A phenylalanine on a helix, just past a short loop, offered a broad nonpolar face at this site on a bacterial four helix bundle protein. The binder was a nanobody, numbered here sequentially along its chain, as is the target. Nothing was tested at the bench: all structures and effects on binding were computed.

Target: MGNKDIVDRTYSFALRVIKLVSSLPHNKVCEVIGGQLLRSGTSVGANMEEAQAAYSKKEFCNKIGISHKEARESNYWLRLLKDSGQVKAELIKNITSESEEIVKILFSIGKKSKMTVK

Starting nanobody: EVQLVESGGGLVKPGGSLRLSCAASGFTFSDYLAAWFRQAPGKEREFVSAIRDPTYILYARSVKGRFTISRDNAKNSLYLQMNSLRAEDTAVYYCAAKDDVYGPNSPERYDYWGQGTLVTVSS

This is the structural model for those sequences.
């Protein structure tokens, strides 16, 4: 089946972040944490897009590295929303799981981009 | 004596389907990013799709949702399933491989190329 485009996957994650943040309770905690999550969660895909346009291996690795860090940060904010009781666990479980998978994928891409030195 | 050999091209009507294959030999295919490019007459070679593994797959915007790339490392083979074919998909399709994952859209970054297989989409 292998038809899932990595750019589309991170774009879809960004859309799910937007939807979640838009649905958060209206309180100071959610306003602040939601804002942080919105920035980091949409940046994952933005940096992936920039990586695909890179004109050098160095630039590619840098953008993948940034995308990876943003995915880790997004996972942190998602866990805070869940563990602070701001969002029901079942509503945030799948997006949190996806953030963990994206972290693993981006780490692997970064590693593979550095493995082949000739 | 690295070889990439494409097959499966042919004549098909608009809306039809074809499956392209690429057989690789002479190198450790599983270590490479593998890709399809295409070149229509009078145009530059353009990126179609690339695959490293199930977590790293890319498609050109013009083929998303219609084409599916896959690979079988046990058979040293790369595939392109082309559905909902259009006249603008007419081109010679090339299999290519490179040993890292950066610059998948840039033909000049690929180490190995096949000879191509012609796909014609016409009434």
């Amino acid at each position: 089946m292998g038809n899932k485009d990595i750019v589309d996957r991170t774009y879809s994650f960004a859309l799910r972040v937007i939807k979640l943040v838009s649905s958060l309770p209206h309180n100071k905690v959610c306003e602040v944490i939601g804002g942080q999550l919105l920035r980091s969660g949409t940046s994952v895909g933005a940096n992936m897009e920039e990586a695909q346009a890179a004109y050098s291996k160095k630039e590619f690795c840098n953008k993948i590295g940034i995308s990876h860090k943003e995915a880790r940060e997004s996972n942190y904010w998602l866990r805070l929303l869940k563990d602070s009781g701001q969002v029901k666990a079942e509503l945030i479980k799948n997006i949190t799981s996806e953030s963990e998978e994206i972290v693993k994928i981006l780490f692997s891409i970064g590693k593979k981009s550095k493995m082949t030195v000739k | 004596e690295v070889q990439l050999v494409e097959s499966g091209g042919g004549l098909v009507k608009p809306g039809g389907s074809l499956r392209l294959s690429c057989a690789a030999s002479g190198f450790t295919f599983s270590d490479y990013l593998a890709a399809w490019f295409r070149q229509a007459p009078g145009k530059e070679r353009e990126f179609v799709s690339a695959i490293r593994d199930p977590t790293y797959i890319l498609y050109a915007r013009s083929v998303k949702g219609r084409f599916t790339i896959s690979r079988d490392n046990a058979k040293n083979s790369l595939y392109l399933q082309m559905n909902s074919l259009r006249a603008e998909d007419t081109a010679v399709y090339y299999c290519a491989a490179k040993d890292d994952v950066y610059g998948p859209n840039s033909p000049e970054r690929y180490d190995y190329w096949g000879q191509g297989t012609l796909v014609t989409v016409s009434s």

Each mutant was compared with its parent, the best design up to that point.

The first mutant combined Y59F, D100G and Y102L. Y59 in CDR2 lay against target D5, while in CDR3, D100 grazed target K57 and T116, and Y102 covered target S56, K57 and that phenylalanine, F60. The result was a predicted loss. The complex could not be modelled reliably, and no single mutation could be blamed.

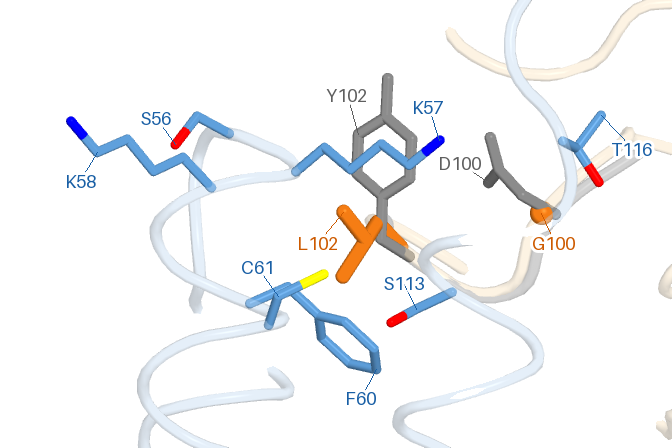
Y102L and D100G on the parent's pose near target K57 and F60, with old side chains gray, new ones orange and target residues blue. Each close-up shows one of several predicted models, with close polar atoms joined by dashes; the discussion ignores those that don't recur across predictions.

L58I and Y102N altered a CDR2 leucine touching target I6 and Q52, and the tyrosine over target F60. The calculation disfavored the pair. With no trustworthy placement, poorer nonpolar packing was only a plausible explanation.

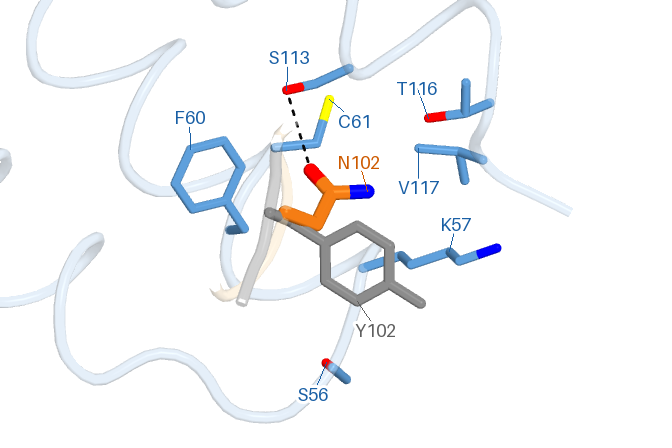
Y102N near target S56, K57 and F60.

I57N came with L58Y. The backbone of I57 had hydrogen-bonded to that of target I6, which L58 also touched. This mutant was expected to be a weaker binder. Its contacts were uncertain, but tyrosine may have fitted poorly in leucine's place.

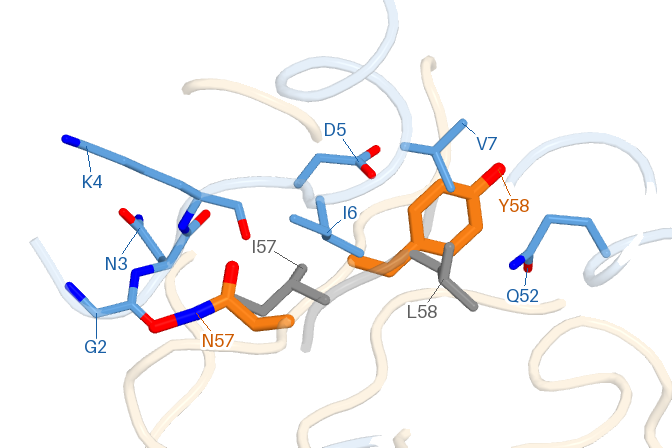
I57N and L58Y near target D5, I6 and Q52.

L58R alone changed the leucine beside target I6 and Q52. It was computed to be unfavorable. No dependable structure emerged, though a charged group would probably be a poor neighbor for isoleucine.

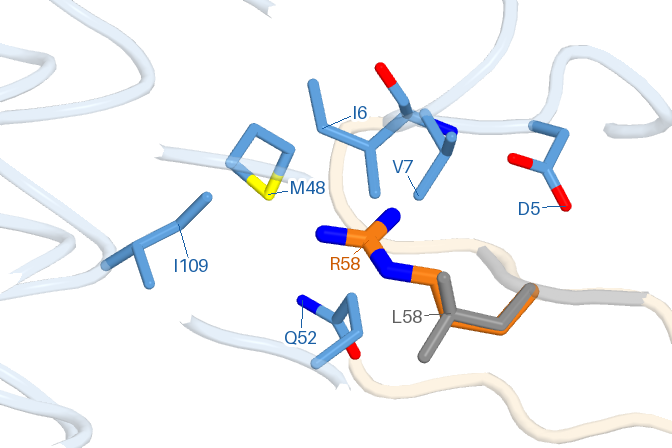
L58R on the parent's pose, near target I6 and Q52.

T55M, V101F and Y102E were made together. T55 had touched target I105; V101, target F60, K112 and S113; and Y102, target S56, K57 and F60. A predicted loss followed. The geometry was unresolved, but glutamate seemed an unlikely partner for a phenyl ring.

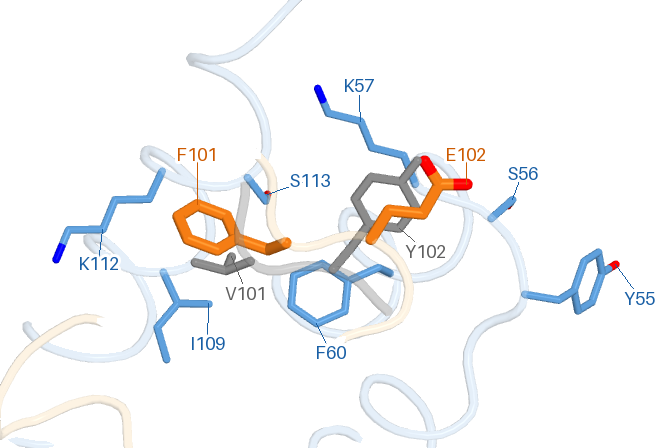
Y102E and V101F on the parent's pose, near target F60 and K112.

V101P and Y102G replaced both CDR3 residues resting on target F60. The mutant was disfavored by the calculation. It could not be placed with confidence; losing the ring or reshaping the loop might each have contributed.

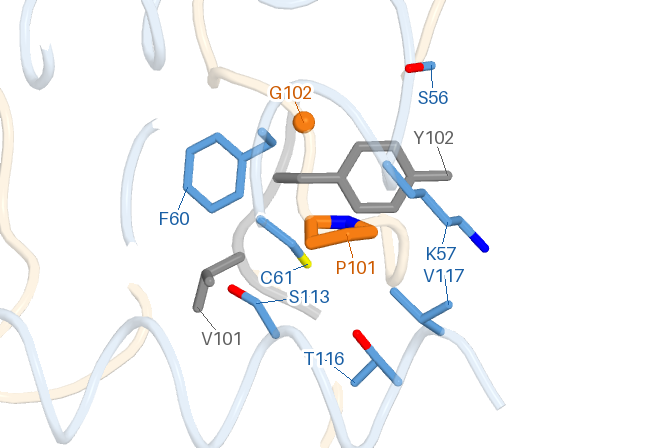
V101P and Y102G near target K57, F60 and S113.

V101L lengthened the valine that met target F60, K112 and S113. The predicted gain was large, and this mutant became the parent. Leucine was modelled against target F60 only, so the benefit perhaps came from a better fit to that ring.

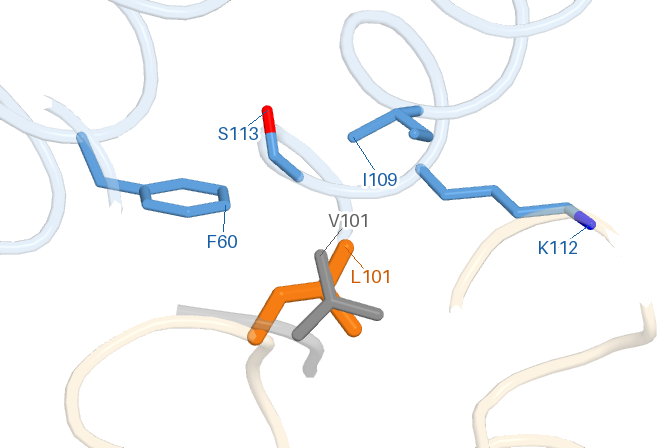
V101L near target F60, I109 and K112.

R52P removed a CDR2 arginine that lay against target K112 despite their shared positive charge. The mutant was expected to be a much weaker binder. Its binding mode was unclear, but proline may have both sacrificed packing and strained the backbone.

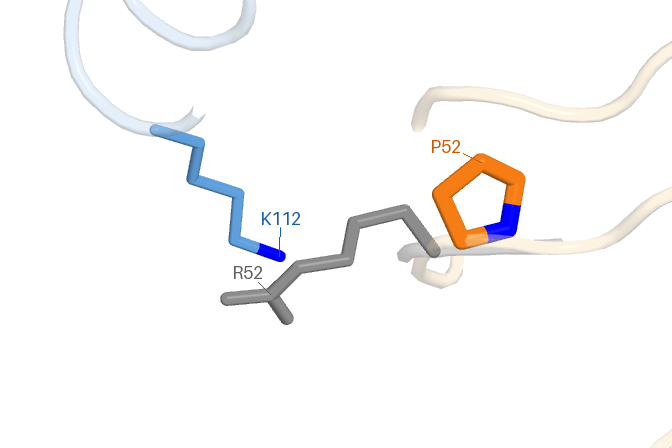
R52P beside target K112.

Y102W was paired with N105Y. Y102 had spanned target Y55, S56, K57 and F60, whereas N105 in CDR3 had no lasting contact. The pair was computed to be favorable and was carried forward. W102 kept those neighbors and added a hydrogen bond to the backbone of target A54, while Y105 reached target Q52. Either larger side chain could have helped.

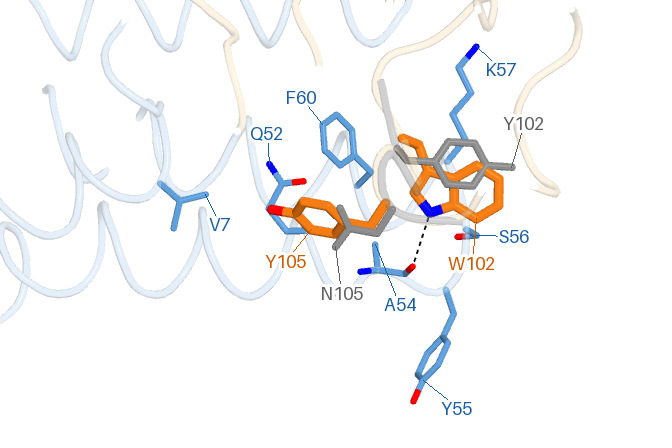
Y102W and N105Y near target Q52, A54 and F60.

R52G stripped away the side chain lying against target K112. The calculation disfavored it. Glycine made no stable contact, and binder D99 left target V117, although binder D100 gained a salt bridge to target K57. Arginine's packing apparently outweighed its charge repulsion.

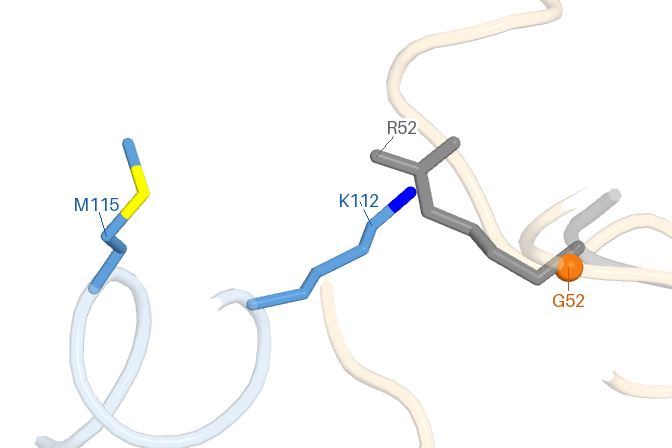
R52G near target K112 and M115.

R52L, Y56N and L58F all fell in CDR2. R52 had met target K112, and L58 target I6 and Q52; Y56 had rested on target I6 and I109 and hydrogen-bonded to target Q52. The predicted loss was large. No reliable arrangement was found, but removing the well-connected Y56 ring was one possible cause.

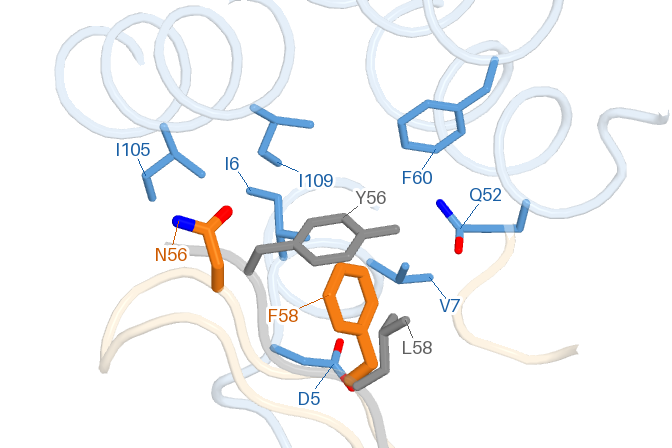
Y56N and L58F near target I6, Q52 and I109.

T55G, D99N and Y105R changed residues touching target I105, V117 and Q52, respectively. Predicted binding was essentially unchanged, so the parent stayed. G55 only brushed the target, N99 hydrogen-bonded to the backbone of target V117, and R105 to target Q52. The new polar contacts may have offset lost packing, including that of framework K64 against target D8.

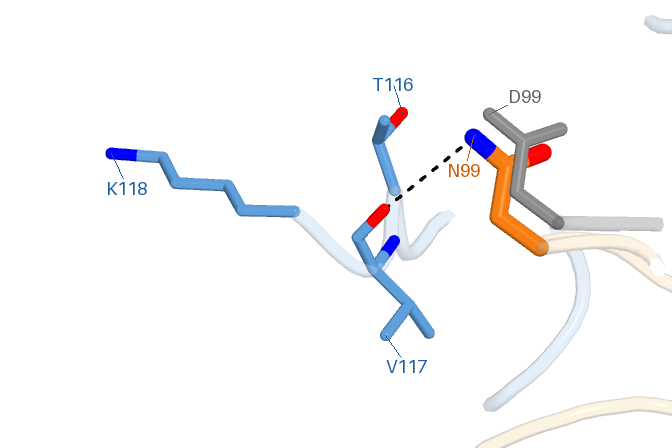
D99N near target T116, V117 and K118.

R52Y exchanged the arginine at target K112 for a neutral ring. Expected to be a stronger binder, this mutant became the parent. Tyrosine still lay against the lysine, probably preserving packing without the repulsion. Binder D31 gained a backbone hydrogen bond with target K112, while binder D53 lost its salt bridge there, and binder T68 and D99 lost contact with target N3 and V117.

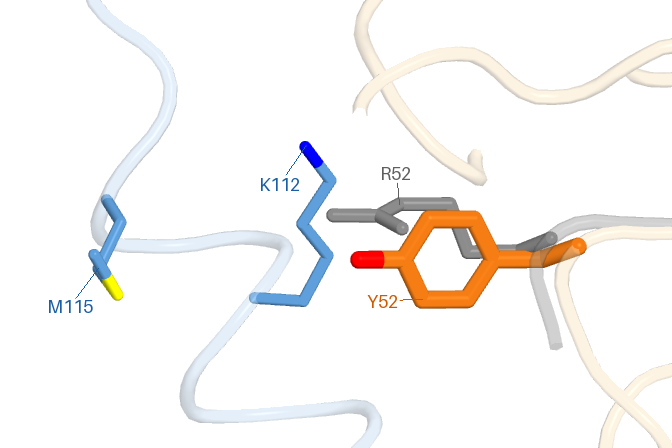
R52Y near target K112 and M115.

Y56W, L58N and L101Q altered the pair around target I6 and the leucine that now touched target F60, I109 and K112. The combination was computed to be strongly unfavorable. Its contacts could not be assigned, but polar amides were plausibly poor substitutes for leucines on these nonpolar surfaces.

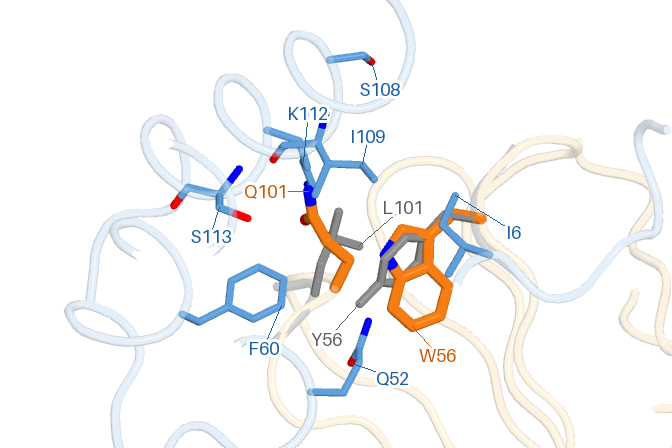
Y56W and L101Q on the parent's pose, near target I6, F60 and I109.

A34M, D53E and T55G changed two residues without steady contacts, in CDR1 and CDR2, and the threonine on target I105. The calculation favored the set, and it was kept. E53 hydrogen-bonded to target S108, perhaps through its longer reach, while M34 made no lasting contact and G55 skimmed target I6 and I105. Elsewhere, binder D99 formed a salt bridge with target K112 and W102 settled against target A54, but Y105 left target Q52. No single mutation could be credited.

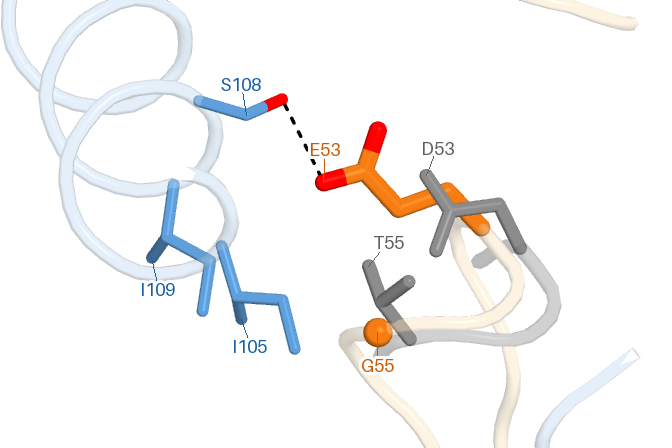
T55G and D53E near target I105, S108 and I109.

That mutant ranked highest overall and was expected to be a far stronger binder than the start. It carried A34M, R52Y, D53E, T55G, V101L, Y102W and N105Y.

Final nanobody: EVQLVESGGGLVKPGGSLRLSCAASGFTFSDYLMAWFRQAPGKEREFVSAIYEPGYILYARSVKGRFTISRDNAKNSLYLQMNSLRAEDTAVYYCAAKDDLWGPYSPERYDYWGQGTLVTVSS

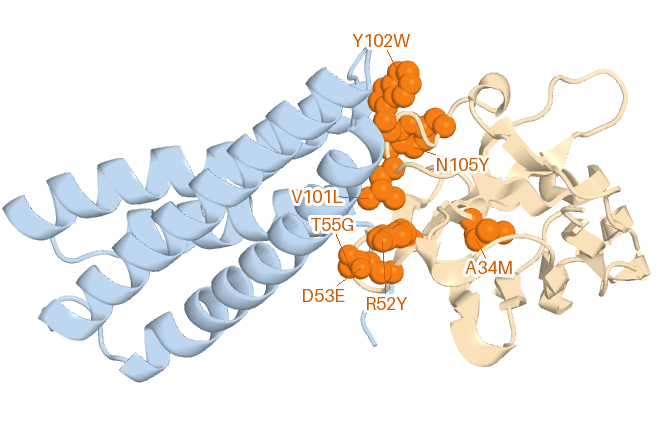
The final complex, with the target pale blue, the binder pale orange and side chains differing from the start as orange spheres.

The predictions favored a binder that covered two nonpolar patches. At target F60, they preferred leucine over valine at binder position 101, beside a large aromatic residue at 102. At target I6, the best designs retained Y56 and L58, with backbone hydrogen bonds from I57 to target I6 and from Y59 to target D5. Against target K112, binder position 52 did best with a neutral aromatic ring. Polar contacts completed the interface: binder E53, K64, D99 and D100 met target S108, D8, K112 and K57, respectively.

The clearest things to avoid were glycine or proline at binder position 52 and arginine at 58. Every other mutant that replaced Y56 or L58, or removed the ring at 102, was also disfavored, although those mutations were never tried alone.